The surface covered by this nanobody was a largely greasy patch on the enzyme IIA component of a Lactobacillus phosphotransferase system (PTS), where several loops lie beside a helix. The structures described here were computed, as was every rise or fall in binding, and none was checked by experiment.

The target: MTEELLKAESCFVLRAEDRADMFAQVYKKLLEQGLVAAGFLDQVVDREEDFPTGLASCNLAPDLPNLAFPHTEGCFVKEQRVVPIKLLAPVSFKSMVDPSRELPVGFCFMLLDQKADGQAELLARTMTFLSQAEPAALSRIFAQTDPAGLYSALREEGF

The starting nanobody: QVQLQESGGGLVQAGGSLRLSCVASGRTDIILAVVWFRQAPGKERKFVAAIYGGGTSYAESVKGRFTISRDNAKNTVHLQMNSLKPEDTAVYYCHSILYDNFAGYWGKGTQVTVSS

Predicted starting complex, target first:
Amino acid sequence: MTEELLKAESCFVLRAEDRADMFAQVYKKLLEQGLVAAGFLDQVVDREEDFPTGLASCNLAPDLPNLAFPHTEGCFVKEQRVVPIKLLAPVSFKSMVDPSRELPVGFCFMLLDQKADGQAELLARTMTFLSQAEPAALSRIFAQTDPAGLYSALREEGF
Amino acid sequence: QVQLQESGGGLVQAGGSLRLSCVASGRTDIILAVVWFRQAPGKERKFVAAIYGGGTSYAESVKGRFTISRDNAKNTVHLQMNSLKPEDTAVYYCHSILYDNFAGYWGKGTQVTVSS
Repeated sequence: MTEELLKAESCFVLRAEDRADMFAQVYKKLLEQGLVAAGFLDQVVDREEDFPTGLASCNLAPDLPNLAFPHTEGCFVKEQRVVPIKLLAPVSFKSMVDPSRELPVGFCFMLLDQKADGQAELLARTMTFLSQAEPAALSRIFAQTDPAGLYSALREEGF
Repeated sequence: QVQLQESGGGLVQAGGSLRLSCVASGRTDIILAVVWFRQAPGKERKFVAAIYGGGTSYAESVKGRFTISRDNAKNTVHLQMNSLKPEDTAVYYCHSILYDNFAGYWGKGTQVTVSS
């Protein structure tokens, strides 16, 4: 890939009261960086409610956080990017496989792509990385509490 | 388009075993997850088990008795059902969740009947 999907300035570490607060904080940062346009926040909030992205990580290692993969249809996205987000306290997301169940999510990969087919590709590549990485490597990545450390850990493992 | 076909249902005595299969065809390259649901007469569909990437998830009522697995070469997901109980009697449905919208397709279902 000639264009990098992971950038240090788009790795975040934050604390949020709930899912809506988390999206609002991330939206502010992405808007300031020119990665998204006005309208993105409402769209990502609505899409997560309609099509939850929470996913349990229990088969990888005992200390890994549950994950989520928030994204939109792309009409308010300006740049293709994978946006890692460490949550310092768990945020509730509904499970994608059982939407009646809520999961305490500790880490998100927000997917930015202008086209729906591109978002599916980003999700597939992210899931492939997670399935192939060593459990100890994932533990180190998800334990980071500094944005630069998070970026470096992901790059070192070949993300 | 994804098409799903369930098989392997039937009549079995309590304590017995059955192995259900869900064969996917069409755009199988965009399937994120395969989920088994079941529906007893007069009741709503309920989650049973799911497989996604390398992970699995089970309803509490089936943990330790049911095992979900995938054969990627055959585009088939299996549900091994052991220690069956009369309350497991239902139509079992295979459901695919796609990468691009997290919604997907339903199979037609296969009947499982557990007699005492």

Residues are numbered sequentially along each chain, without an antibody numbering scheme. In the starting model, the binder's V35, A50, Y52 and I97 gathered around target V97, while binder L32 met target M96 and binder F47 met target D98. From the binder's CDR3 loop, Y99 lay along the target helix at A120, L123 and A124, and F102 reached target T53, H71, M96 and L123. Each mutant was built from, and compared with, the best design up to that point, called the working design.

The A50→Y mutant showed a predicted loss in affinity. This CDR2 alanine had rested against target V97, and with tyrosine there the binder had no reliable placement. The ring was probably too bulky for a spot already ringed by other side chains.

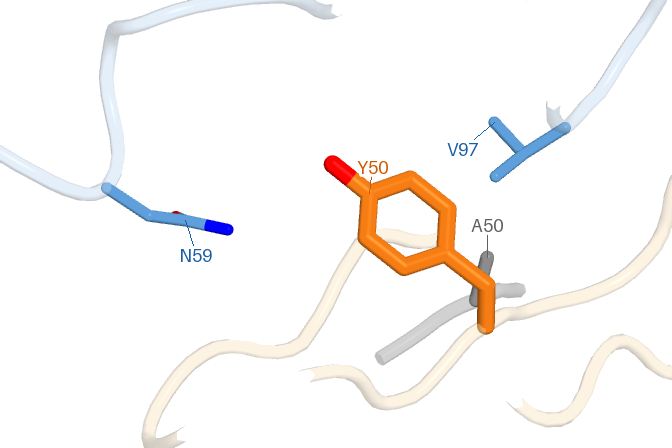
A50→Y near target N59 and V97, with the old side chain gray, the new one orange and target residues blue, as in all the close-ups. These views use one predicted model apiece and draw its polar contacts as dashes; the text follows the consensus of the predictions, so the two can differ.

With Y52→F and N101→Q in place, the target was modelled as less well engaged than by the working design. Y52, in CDR2, had lain against target L55 and V97, whereas N101, in CDR3, only grazed target R47 and F51. Removing a hydroxyl and lengthening an amide left no trustworthy binding mode, and their effects could not be separated.

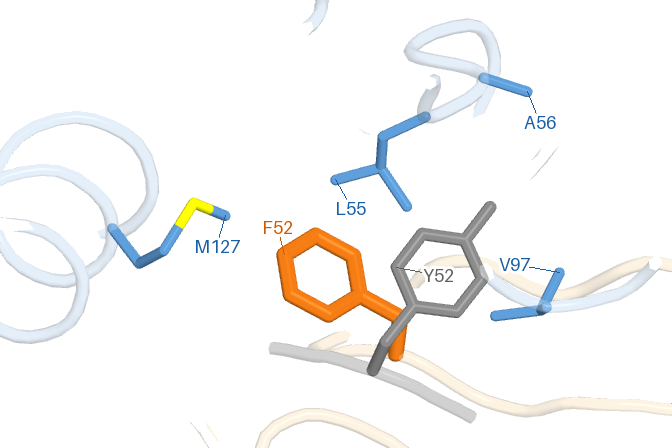
Y52→F with target L55, A56, V97 and M127.

Introducing Y52→L alone was expected to weaken binding. Leucine is hydrophobic enough for target L55 and V97, yet the complex became uncertain, suggesting that greasiness could not replace tyrosine's shape or polar tip.

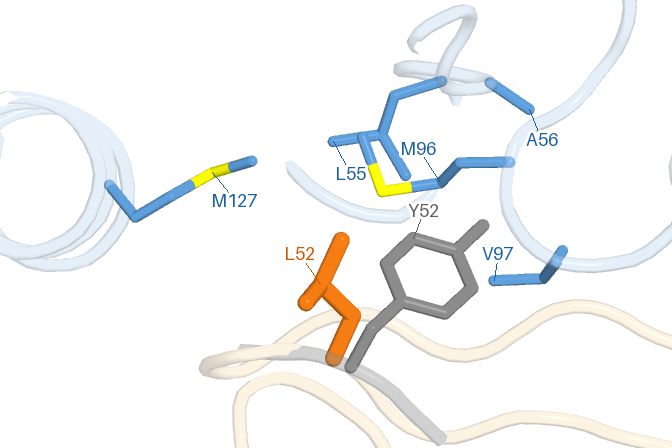
Y52→L with target L55, A56, M96 and V97.

Together, Y52→F and G54→D decreased the predicted affinity. G54, also in CDR2, had only brushed target N59. The mutant had no dependable orientation, and either the missing hydroxyl or a new charge beside a greasy surface could have been responsible.

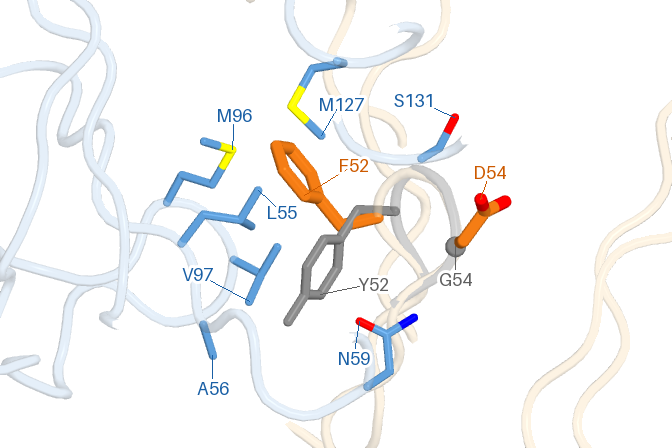
Y52→F and G54→D, overlaid on the earlier complex, near target L55, N59, V97 and M127.

The computed verdict on Y52→S was that it destabilized binding. Serine keeps a hydroxyl but is probably too short to cover target L55 and V97 as the ring had, and no convincing complex emerged.

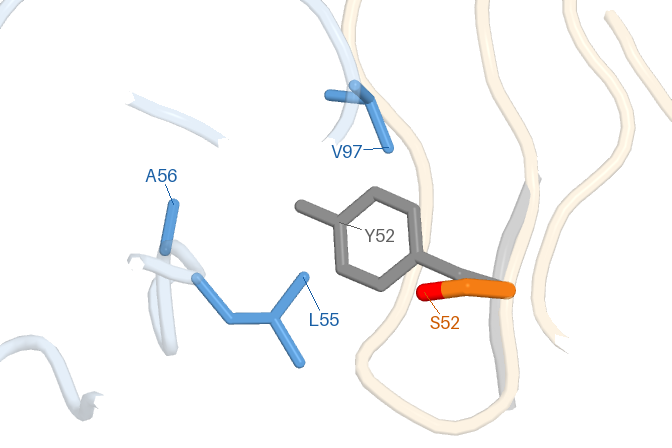
Y52→S, overlaid on the earlier complex, with target L55, A56 and V97.

In the presence of N101→F, modelled binding appeared diminished. A large ring replaced an amide at the fringe of target R47 and F51, and the binder's placement became unclear. Such slight original contacts did not explain the loss.

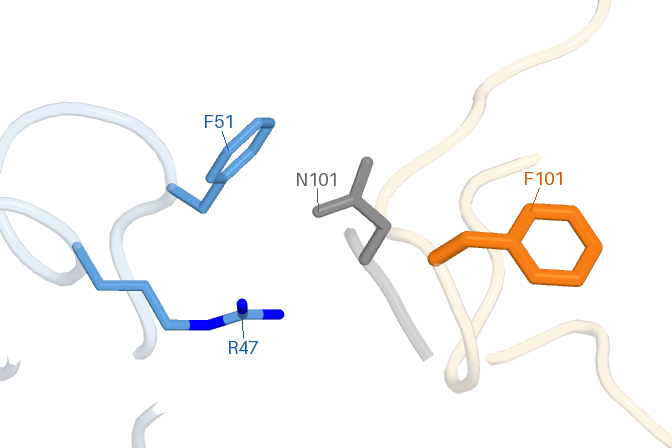
N101→F, overlaid on the earlier complex, beside target R47 and F51.

The mutant carrying G54→V and S57→M showed a large predicted gain in affinity and became the working design. Where glycine had skimmed target N59, valine nestled among target L55, L60, M127 and L130. The binder's S57 had made no steady contact, but methionine reached target S95, V97 and R101. Elsewhere, binder L32 picked up target L123, and binder Y52 now leaned on target A56 and hydrogen-bonded to its backbone. Covering more nonpolar surface plausibly helped, though neither substitution could be credited alone.

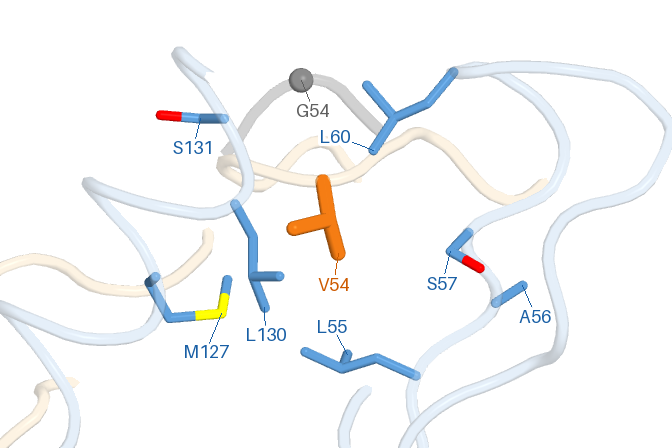
G54→V, with the old binder overlaid on the new complex, among target L55, L60, M127 and L130.

With G55→Y and F102→L in place, predicted engagement was far worse than for the working design. G55, in CDR2, had sat at the edge of target A56 and N59, while F102 spanned target F51, T53, H71, M96 and L123. No credible arrangement remained. Losing glycine's flexibility may have strained CDR2, but the leucine could also have contributed.

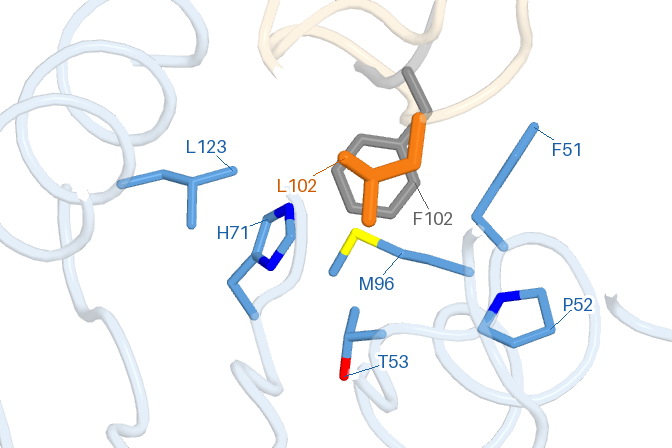
F102→L with target F51, T53, H71, M96 and L123.

Introducing Y99→W was expected to weaken binding sharply. Tryptophan touched the same target residues as tyrosine, A120, L123, A124 and M127, but a hydrogen bond from binder N101 to target R47 disappeared. The larger ring may have nudged CDR3, although the contacts only partly accounted for so large a drop.

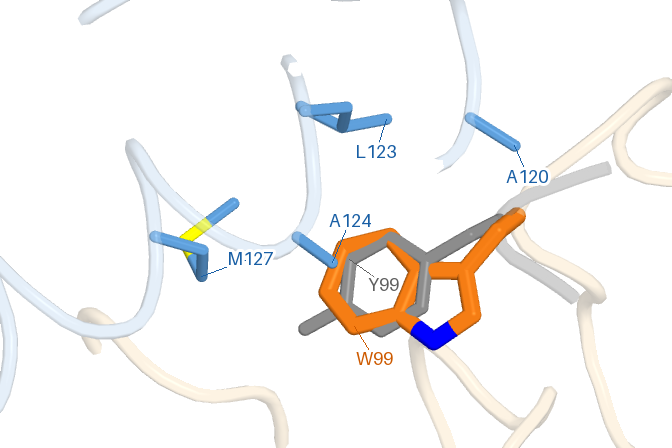
Y99→W against target A120, L123, A124 and M127.

The V54→I substitution increased the computed affinity and was carried forward. Isoleucine kept valine's contacts with target L55, M127 and L130, and traded L60 for S131. Its extra carbon probably filled the hydrophobic hollow between loop and helix more completely.

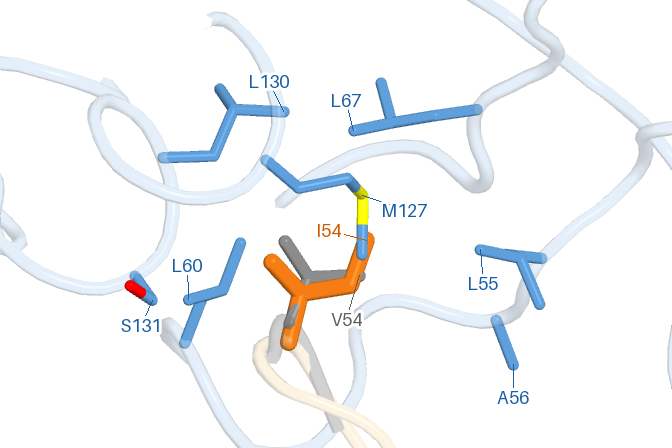
V54→I among target L55, L60, M127, L130 and S131.

The pairing of Y52→K and N101→L was predicted to be strongly destabilizing for binding. Y52 had covered target L55, A56 and V97 and bonded to the A56 backbone, while N101 lay just within reach of target R47. The mutant could not be placed reliably. A charged lysine seemed ill suited to those nonpolar neighbours, though the leucine's share was unknown.

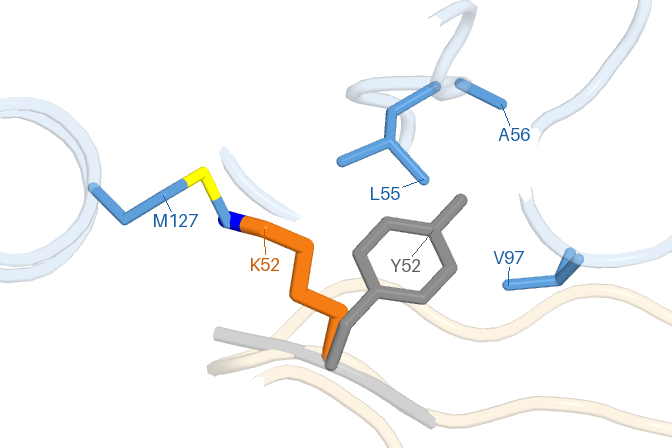
Y52→K, overlaid on the earlier complex, with target L55, A56, V97 and M127.

In the presence of F102→P, modelled binding appeared enhanced, and this mutant became the working design. Proline kept target F51 but gave up T53, H71, M96 and L123, while binder I54 gained a backbone-to-backbone hydrogen bond with target N59. Proline restricts the backbone, so it may have held CDR3 in a shape that let the rest of the binder sit better.

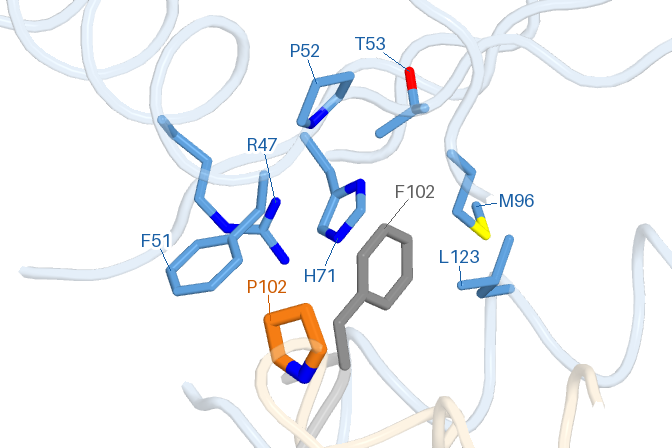
F102→P near target F51, T53, H71, M96 and L123.

The mutant with G55→Y and P102→L showed a large predicted loss in affinity. The binder shifted on the target: position 55 moved from the edge of target A56, C58 and N59 over to A120, and position 102 left target F51 for L55, L60 and M127. Binder L32 swapped target L123 for M127, binder F47 lost target V97, and binder I54 lost target L55. The new contacts apparently could not compensate. Tyrosine 55 and leucine 102 were again tested together, so neither could be singled out.

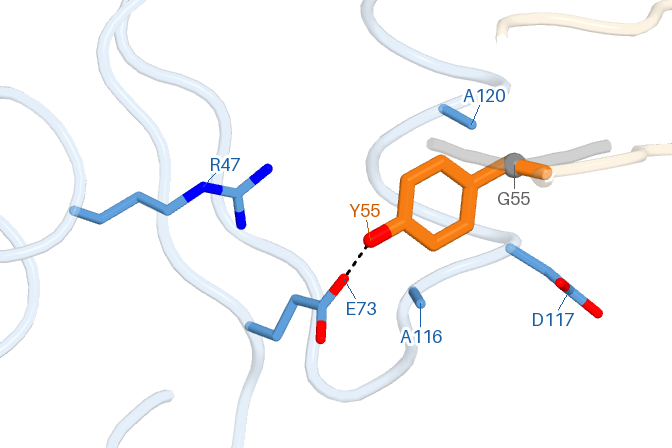
G55→Y, with the old binder overlaid on the new complex, near target R47, E73, D117 and A120.

With I54→V in place, the target was modelled as less well engaged than by the working design. Valine still touched target L55, L60, M127 and L130, but lost S131 and the backbone bond to N59. This agreed with the earlier comparison of the two residues, and isoleucine stayed.

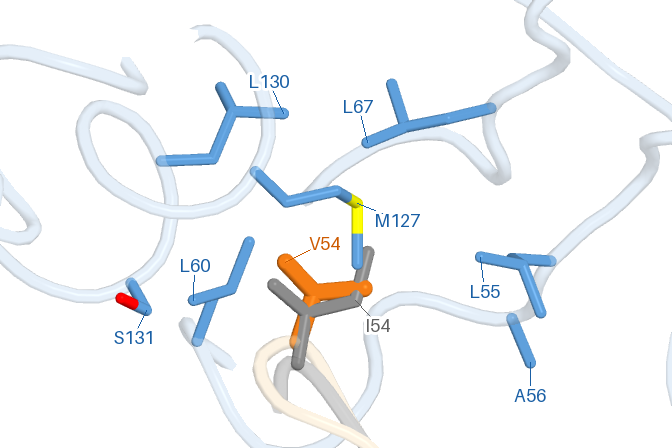
I54→V among target L55, L60, M127, L130 and S131.

Introducing Y99→H was expected to weaken binding greatly. Tyrosine had lain across target A120, L123, A124 and M127, and histidine left no well-defined complex. Its smaller, more polar ring presumably suited that face poorly. Taken with the tryptophan result, this suggested a narrow tolerance for ring size and shape.

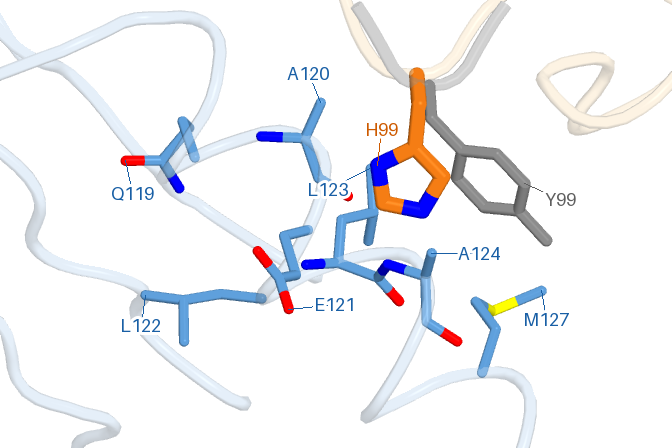
Y99→H, overlaid on the earlier complex, along target A120, L123, A124 and M127.

The M57→P substitution increased the predicted affinity and joined the working design. Methionine's contacts with target S95, V97 and R101 gave way to proline resting on target C58. Binder Y58 lost a backbone hydrogen bond to target R101, while binder T56 gained a hydrogen bond to target N59. A stiffer CDR2 may have lined up better with that target loop.

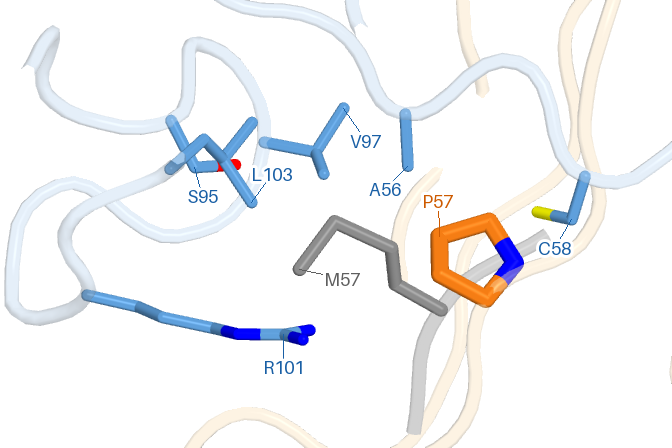
M57→P near target C58, S95, V97 and R101.

On its own, Y52→F was computed to be strongly destabilizing for binding. Tyrosine had covered target L55, A56 and V97 and hydrogen-bonded to the A56 backbone, and with phenylalanine the binder had no secure position. Only the hydroxyl was removed, which pointed to that bond as an important anchor.

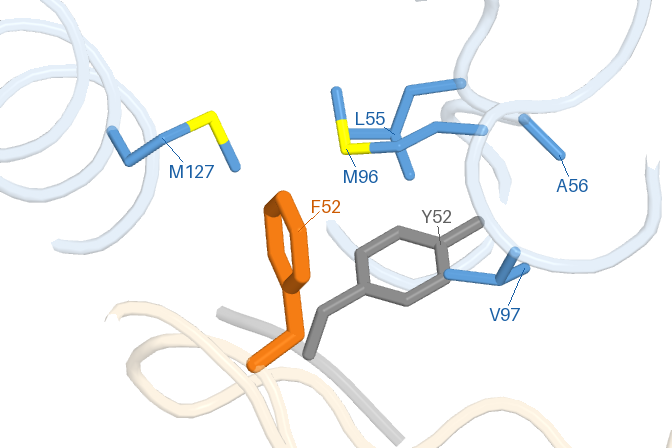
Y52→F with target L55, A56, M96 and V97.

The best design overall was therefore the one combining G54→I, S57→P and F102→P. It was predicted to bind far better than the starting nanobody, with a confidently modelled interface.

Its sequence: QVQLQESGGGLVQAGGSLRLSCVASGRTDIILAVVWFRQAPGKERKFVAAIYGIGTPYAESVKGRFTISRDNAKNTVHLQMNSLKPEDTAVYYCHSILYDNPAGYWGKGTQVTVSS

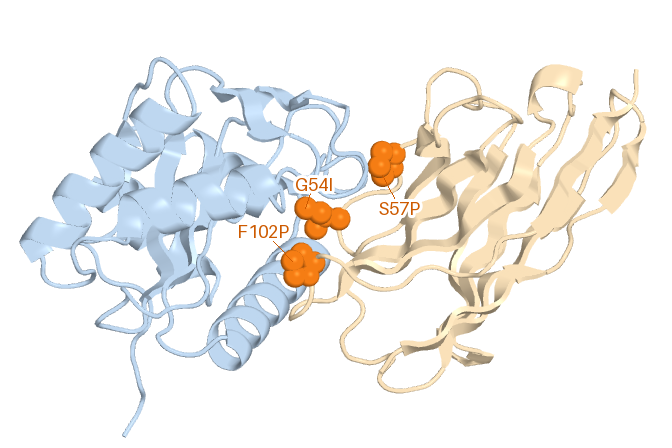
The final complex, with the target pale blue, the binder pale orange and the side chains that differ from the start as orange spheres.

For this target, the predictions favored a hydrophobic core edged with hydrogen bonds. Target M96 and V97 were covered by the binder's L32, V35, F47, A50 and I97, and the small alanine at 50 was preferred to tyrosine. Binder position 52 called for tyrosine, with its ring on target L55 and V97 and its hydroxyl bonded to the A56 backbone. Position 54 did best with isoleucine, its side chain against target L60, M127, L130 and S131 and its backbone paired with target C58 and N59, beside the bond from binder T56 to target N59. Position 99 favored tyrosine along the target helix from A120 to M127. At binder positions 57 and 102, proline beat larger side chains despite touching less of the target.

The predictions argued against bulk at binder position 50, any of the tested replacements for Y52, tryptophan or histidine at 99, and phenylalanine at 101. They also disfavored aspartate at 54 and the pairing of tyrosine at 55 with leucine at 102, though each of those residues was only tried alongside another substitution.